# Binding ubiquitinyl hydrolase 1 with a minibinder

Target, ubiquitinyl hydrolase 1: MENNVVLEIVRADTVDTYIRVGKKSYCEHYLHLWENEDPSPYLNSSFTHEVVSSELENPNVINFLVKANDVPTGIVKLIIDQPLDEHSAKDSLLAQKIYLLKSFSGMGIGQKVLRLIENYAIDLNKKLVWLDTMQKGKPLNFYLKNGFKINKESALTLPGAIPSEKPMWILTKQL

Starting binder: MKILFFDIDDAREKSLFYSFLKEKGVKFLGAFIYDDYDYMLYYHKDEDGKEYLYIRRSKFLREPA

Predicted structure:
């Protein structure tokens, strides 16, 4: 029962699928961060047709559908050149979004997705992969188990987030 | 279109793959896991208009220290 995991680049004809899966997975995991459980500030900044379509034209952004056994199960967004502290943009890749549908969590898919992201970063001659994760979030332990280390604090900055839920960690993995 | 396959667990094939990856116009197509291997796929159209698919595989993402 091995899941066949694929990262499929988002194209014009799959933008709507990316948005649907992205919104659903985000809402399954992160409603509690927002006043009145209203994630509109995030959804409107991230998961509109206009935003995602414009990302198709941005050479510094790459969006994927995650598919397991040909079923869309999640999304990935990478920022190819994004600096962190003394680490240059050329050397550093940001995994800005890694969201899996809740029904596919706990099946080893996330670990396989990280492996493929790291392979891509290595092919690009990156020295570092980094990301933000919620300090109170369950994914923190998953990333630590997969070789990420806490670098420093950050915070969710969009209006409408509950203040006590804003703290994040920046995590790094040396390649 | 020509398909070039690289097993980058072999040092010589790894070196060749990365030399091809440096060519202008190489685009990442996607990635997948099959059996015990990770596969990365790249498209390249060279200056003469010839089209290539680069398939590189590795057994594990981990690199030796």

All structures and binding effects described here are predicted by computation rather than measured in a laboratory.

## The paired strands and the neighboring helices

Binder A31, in strand 2, forms a backbone hydrogen bond with target L7 and rests against target L116, while binder loop residue E63 has no lasting contact. Is A31E+E63K good or bad for binding? Very bad, the prediction says, compared with the starting design, which serves as the reference. No reliable bound arrangement emerges. A charged glutamate may fit poorly beside the target's leucines, though the two changes cannot be separated.

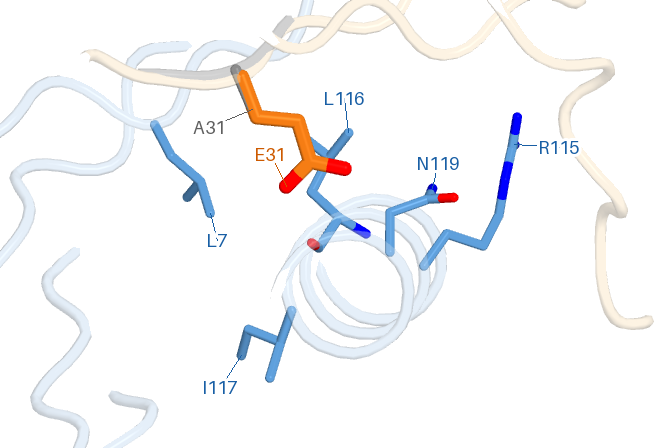
A31E overlaid on the reference pose near target L7, R115 and L116, with the old side chain gray, the new one orange and target residues blue. The close-ups each come from a single predicted structure, whose polar contacts are dashed; the description keeps to bonds found in a majority of the models.

Binder L21, in helix 1, touches target D123. Binder D38, in strand 3, forms a salt bridge with target R115, touches L116 and hydrogen-bonds to N119. Could L21N+D38E give a tighter hold? No, a looser hold is predicted, and the binder's placement becomes uncertain. Asparagine gives up nonpolar surface and glutamate pushes the charge farther out, so either could be responsible.

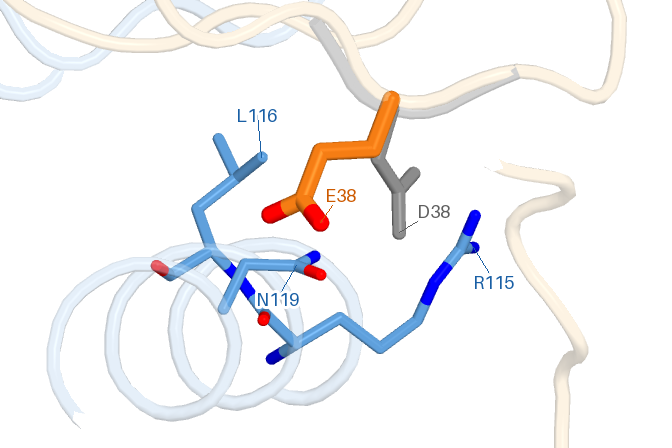
D38E overlaid on the reference pose beside target R115, L116 and N119.

Binder Y18, in helix 1, leans on target D123 and hydrogen-bonds to it, while binder A31 meets target L7 and L116. With Y18K+A31I, is binding tightened or loosened? Greatly loosened, by the look of the prediction, which offers no dependable contacts. Isoleucine may crowd the paired strands, and lysine may be a poor substitute for an aromatic ring.

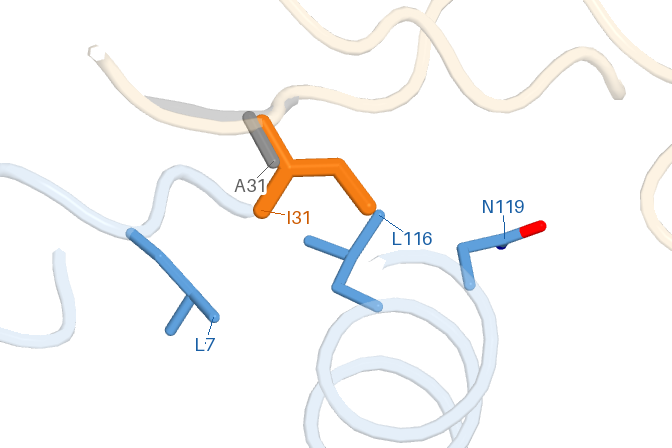
A31I overlaid on the reference pose near target L7, L116 and N119.

Does A31L alone, enlarging the binder alanine beside target L7 and L116, improve complementarity? No, predicted binding worsens sharply, and no convincing complex forms. Leucine is nonpolar like those neighbors, so size is the likely problem: where the backbones pair, there seems to be room for little more than a methyl group.

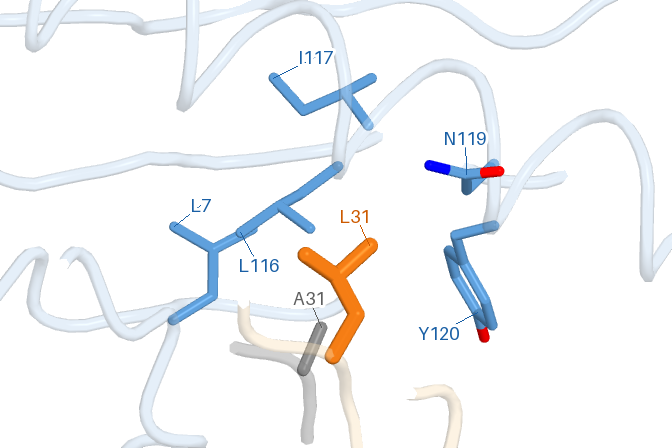
A31L overlaid on the reference pose among target L7, L116, N119 and Y120.

Binder F28, also in strand 2, lies against target F64 and Y120. Is F28L good or bad for binding? Very good, as computed, and this candidate becomes the reference. L28 keeps both aromatic partners and adds target I62. Elsewhere, binder I33 now reaches target R115 and binder Y42 reaches target Y120. The smaller leucine probably fits this hydrophobic patch better and lets the sheet settle closer.

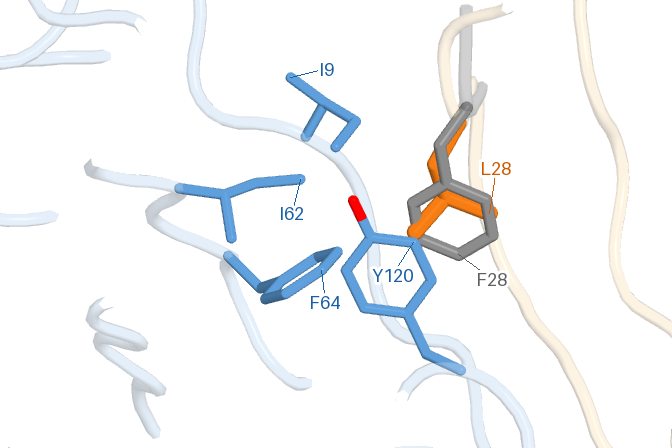
F28L with target I9, I62, F64 and Y120.

## The binder's sheet

Binder R56, in strand 4, lies against target N119, hydrogen-bonds to its backbone and side chain, and forms a salt bridge with target D123. Binder loop residue K59 has no regular partner. Could R56Y+K59E tighten the hold? No, a much looser hold is expected, with no settled binding position. Tyrosine cannot reproduce arginine's charge or spread of hydrogen-bond donors, a plausible cause, although K59E may contribute.

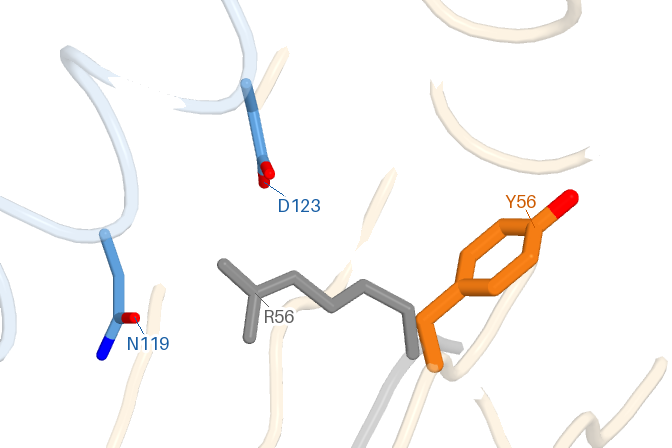
R56Y overlaid on the reference pose beside target N119 and D123.

Binder L28 touches target I62, F64 and Y120, and binder A31 adjoins target L7 and L116. With L28V+A31I, is binding tightened or loosened? Loosened greatly, in the model. The binder docks differently, with V28 just grazing target P59 and I31 against target D81. These beta-branched side chains apparently suit the original site poorly, perhaps being too short at 28 and too bulky at 31.

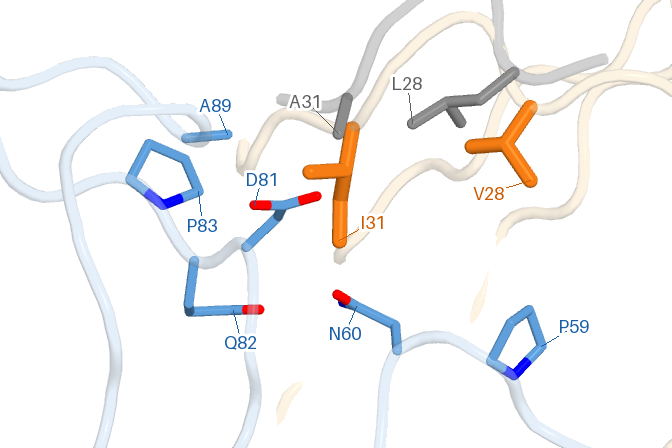
L28V+A31I near target P59 and D81, with the reference binder overlaid on the candidate's pose.

In strand 3, binder D38 pairs with the charge of target R115 and hydrogen-bonds to N119, while binder M40 covers target N119 and Y120. Does D38I+M40G improve complementarity? No, computed binding is far worse, and the binder cannot be placed reliably. The likely cost is some combination of lost polar bonds, lost methionine packing and a strand made more flexible by glycine.

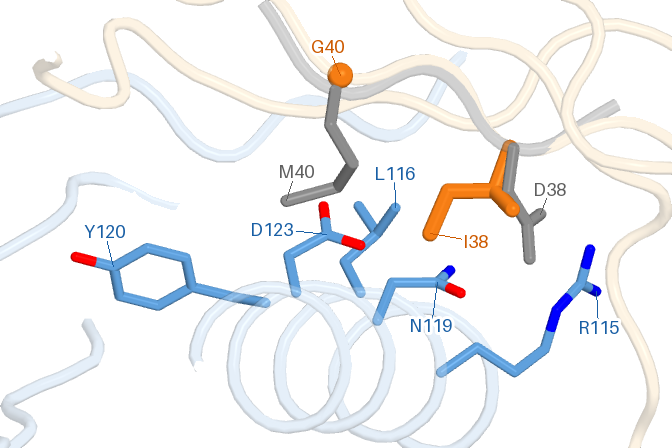
D38I+M40G overlaid on the reference pose near target R115, N119 and Y120.

Binder G30, in strand 2, only brushes target L7 and I9, and binder K50, in strand 4, makes no consistent contact. Is G30R+K50E good or bad for binding? Good, by prediction, and both changes enter the reference. R30 lies against target E8 and forms a salt bridge with it, while E50 has no stable partner. Binder D38 gains packing against target N119, although binder L28 loses target I62 and binder I33 loses its backbone bond to target V5. The new charge pair is a plausible benefit, but it is not tested alone.

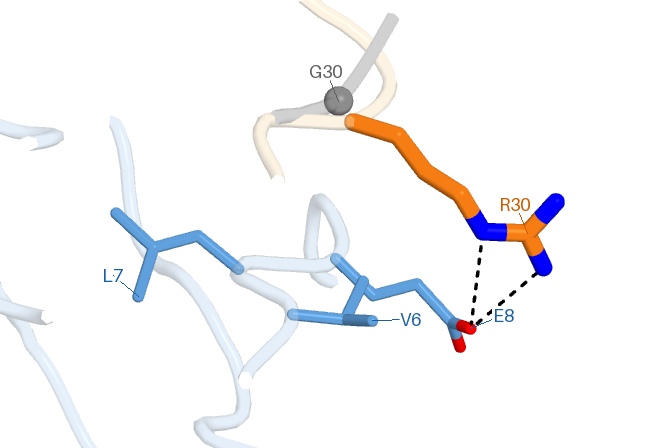
G30R beside target V6, L7 and E8.

Binder L28 now rests on target F64 and Y120, and binder R30 pairs with target E8. Could L28F+R30G give a tighter hold? No, the modelled hold is far looser, without a trustworthy bound position. This candidate is the starting sequence plus K50E, which suggests that E50 by itself cannot account for the earlier gains.

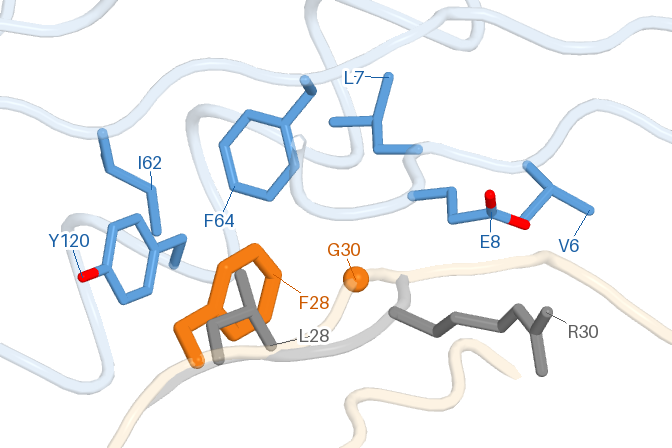
L28F+R30G overlaid on the reference pose near target E8, I62, F64 and Y120.

## Around target D123

Binder Y42, in strand 3, presses against target Y120 and D123 and hydrogen-bonds to the latter. With Y42S, is binding tightened or loosened? Much loosened, judging by the prediction. S42 makes no sustained contact, and the binder adopts another orientation. Serine retains a hydroxyl, but probably lacks both the reach to use it and the ring's packing surface.

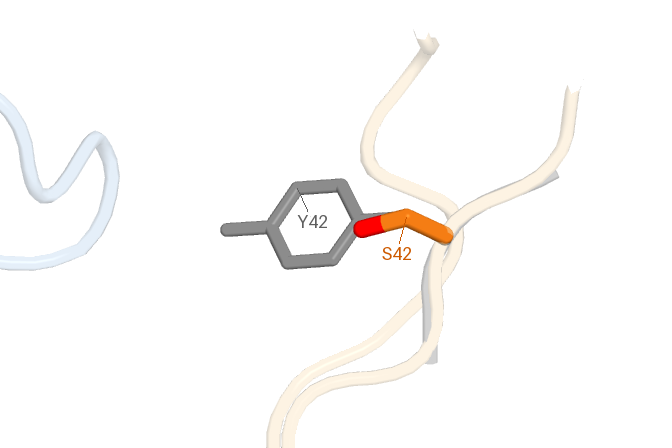
Y42S with the reference binder overlaid on the candidate's pose and no target residue near enough to draw.

Binder Y18 rests against target D123, whereas binder I55, in strand 4, has no persistent contact. Does Y18L+I55V improve complementarity? No, predicted binding is about unchanged, and the reference stays. L18 only skims target D123, and binder R56 loses a hydrogen bond to target N119. The ring at 18 therefore seems dispensable, at least when leucine replaces it.

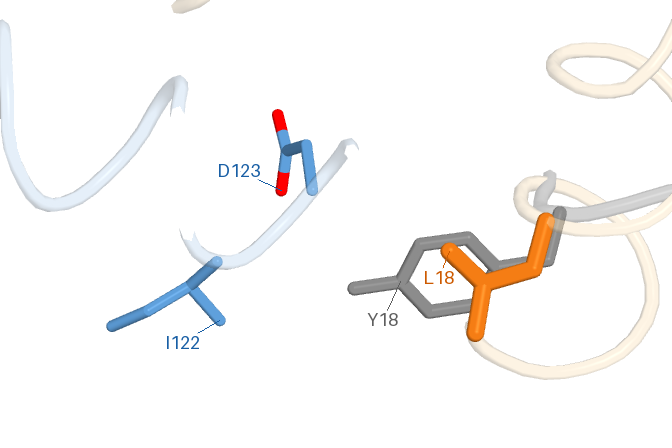
Y18L beside target I122 and D123.

Binder F17, in helix 1, also sits against target D123. Is F17H good or bad for binding? Very bad, according to the model. H17 gains a hydrogen bond to target D123, but the binder shifts and its R56 loses a hydrogen bond to target N119. Phenylalanine's nonpolar bulk may keep this region aligned, a role that a new polar bond does not replace.

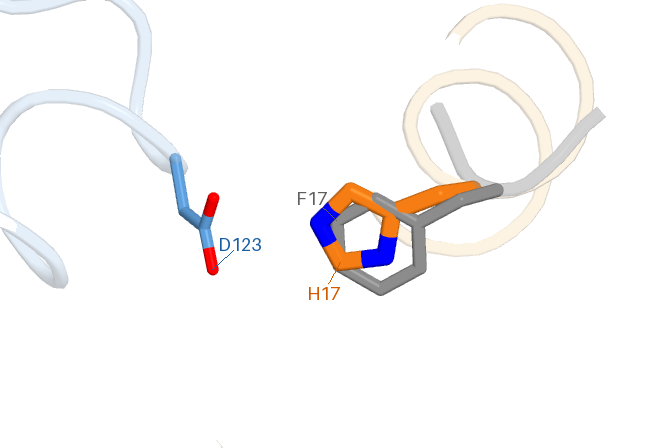
F17H beside target D123.

Binder F17 touches target D123, and binder R56 bonds to both target N119 and D123. Could F17K+R56Y tighten the hold? No, a far looser hold is predicted, with no well-defined complex. Lysine could in principle pair with the aspartate, but it apparently cannot make up for removing both the phenylalanine and the arginine.

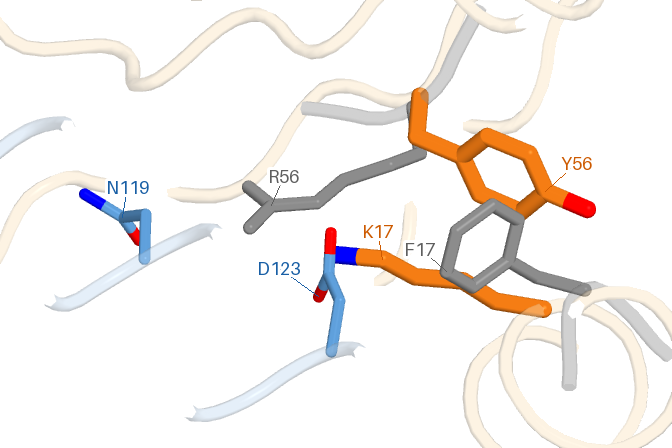
F17K+R56Y overlaid on the reference pose beside target N119 and D123.

Binder A31 pairs its backbone with target L7 and nestles against L7 and L116, while binder R56 links target N119 and D123. With A31V+R56K, is binding tightened or loosened? Strongly loosened, as computed, and the new contacts are uncertain. Both changes look mild, yet valine adds bulk to a seemingly tight space, and lysine keeps arginine's charge without its hydrogen-bonding geometry. Either may be at fault.

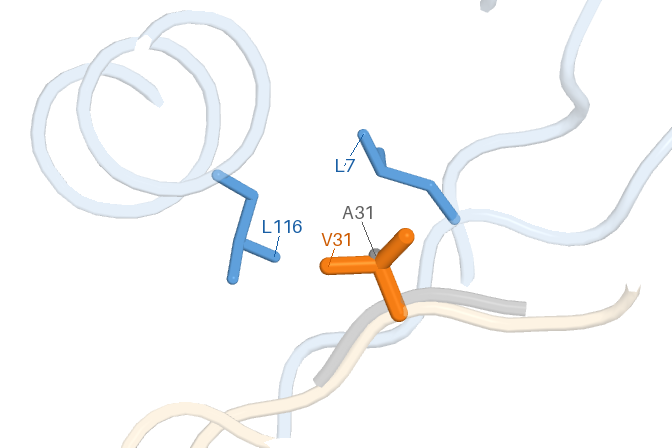
A31V beside target L7 and L116.

## The binder's tail and strand 3

Neither binder L41, in strand 3, nor binder R62, in the C-terminal loop, keeps in touch with the target. Does L41V+R62P improve complementarity? Yes, predicted binding improves, and this candidate becomes the reference. V41 still has no regular partner, but P62 meets target I122. Binder L61 settles onto target E118, N119 and I122, while binder F60 leaves target R115. Proline may stiffen the tail in a shape that suits the target helix, though an indirect effect of V41 is possible.

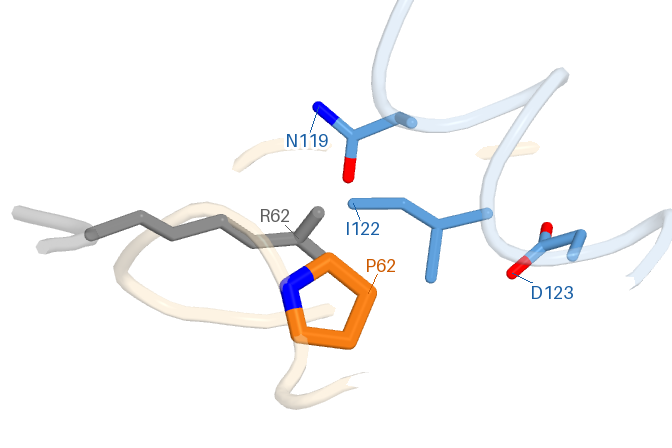
R62P near target N119, I122 and D123, with the earlier binder overlaid on the candidate's pose.

Binder Y42 lies against target Y120 and D123, with a hydrogen bond to D123. Is Y42F good or bad for binding? Bad, the prediction indicates. F42 retains the packing but lacks the hydrogen bond, and binder L61 loses target E118. Since only the hydroxyl is removed, that group appears to add something beyond the ring.

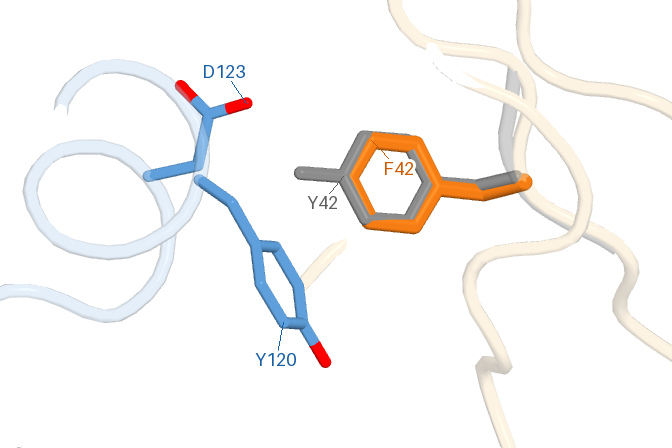
Y42F beside target Y120 and D123.

## The whole interface

The best design carries F28L+G30R+L41V+K50E+R62P. It is predicted to bind far better than the starting design, and its interface is modelled with confidence.

Its sequence: MKILFFDIDDAREKSLFYSFLKEKGVKLLRAFIYDDYDYMVYYHKDEDGEEYLYIRRSKFLPEPA

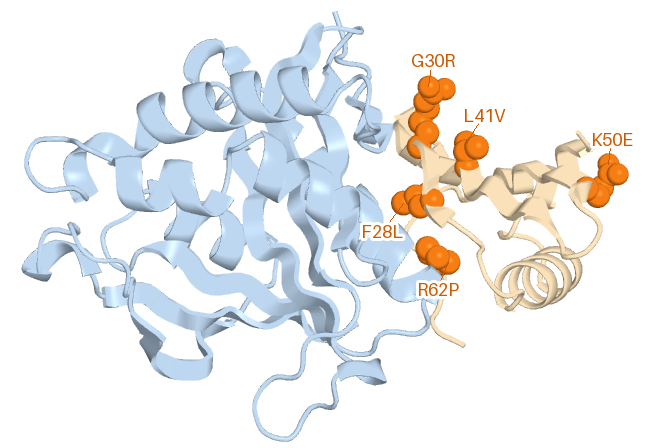
The final complex, with the target pale blue, the binder pale orange and side chains that differ from the start as orange spheres.

The predictions favor a binder whose strand 2 pairs with the target's strand, with binder L29 and A31 bonding through their backbones to target I9 and L7. Position 31 is best left as alanine: every candidate with something larger fares far worse, although only leucine is tested alone. Leucine is preferred to phenylalanine at 28, against target F64 and Y120, and arginine at 30 appears to suit target E8.

Along the target helix, the favored designs combine packing with well-placed polar groups. Binder F17 supplies a nonpolar ring beside target D123, and binder Y42 supplies both a ring and a hydroxyl, each supported by single changes. Evidence from paired changes favors keeping an aspartate at 38 for target R115, a methionine at 40 over target N119 and Y120, and an arginine at 56 between target N119 and D123. A tail that lays L61 and P62 against target I122 also seems helpful, while position 18 tolerates leucine.

The predictions argue against crowding the paired strands, trimming binder Y42, replacing binder R56, or trading binder F17 for a polar residue merely to gain a hydrogen bond.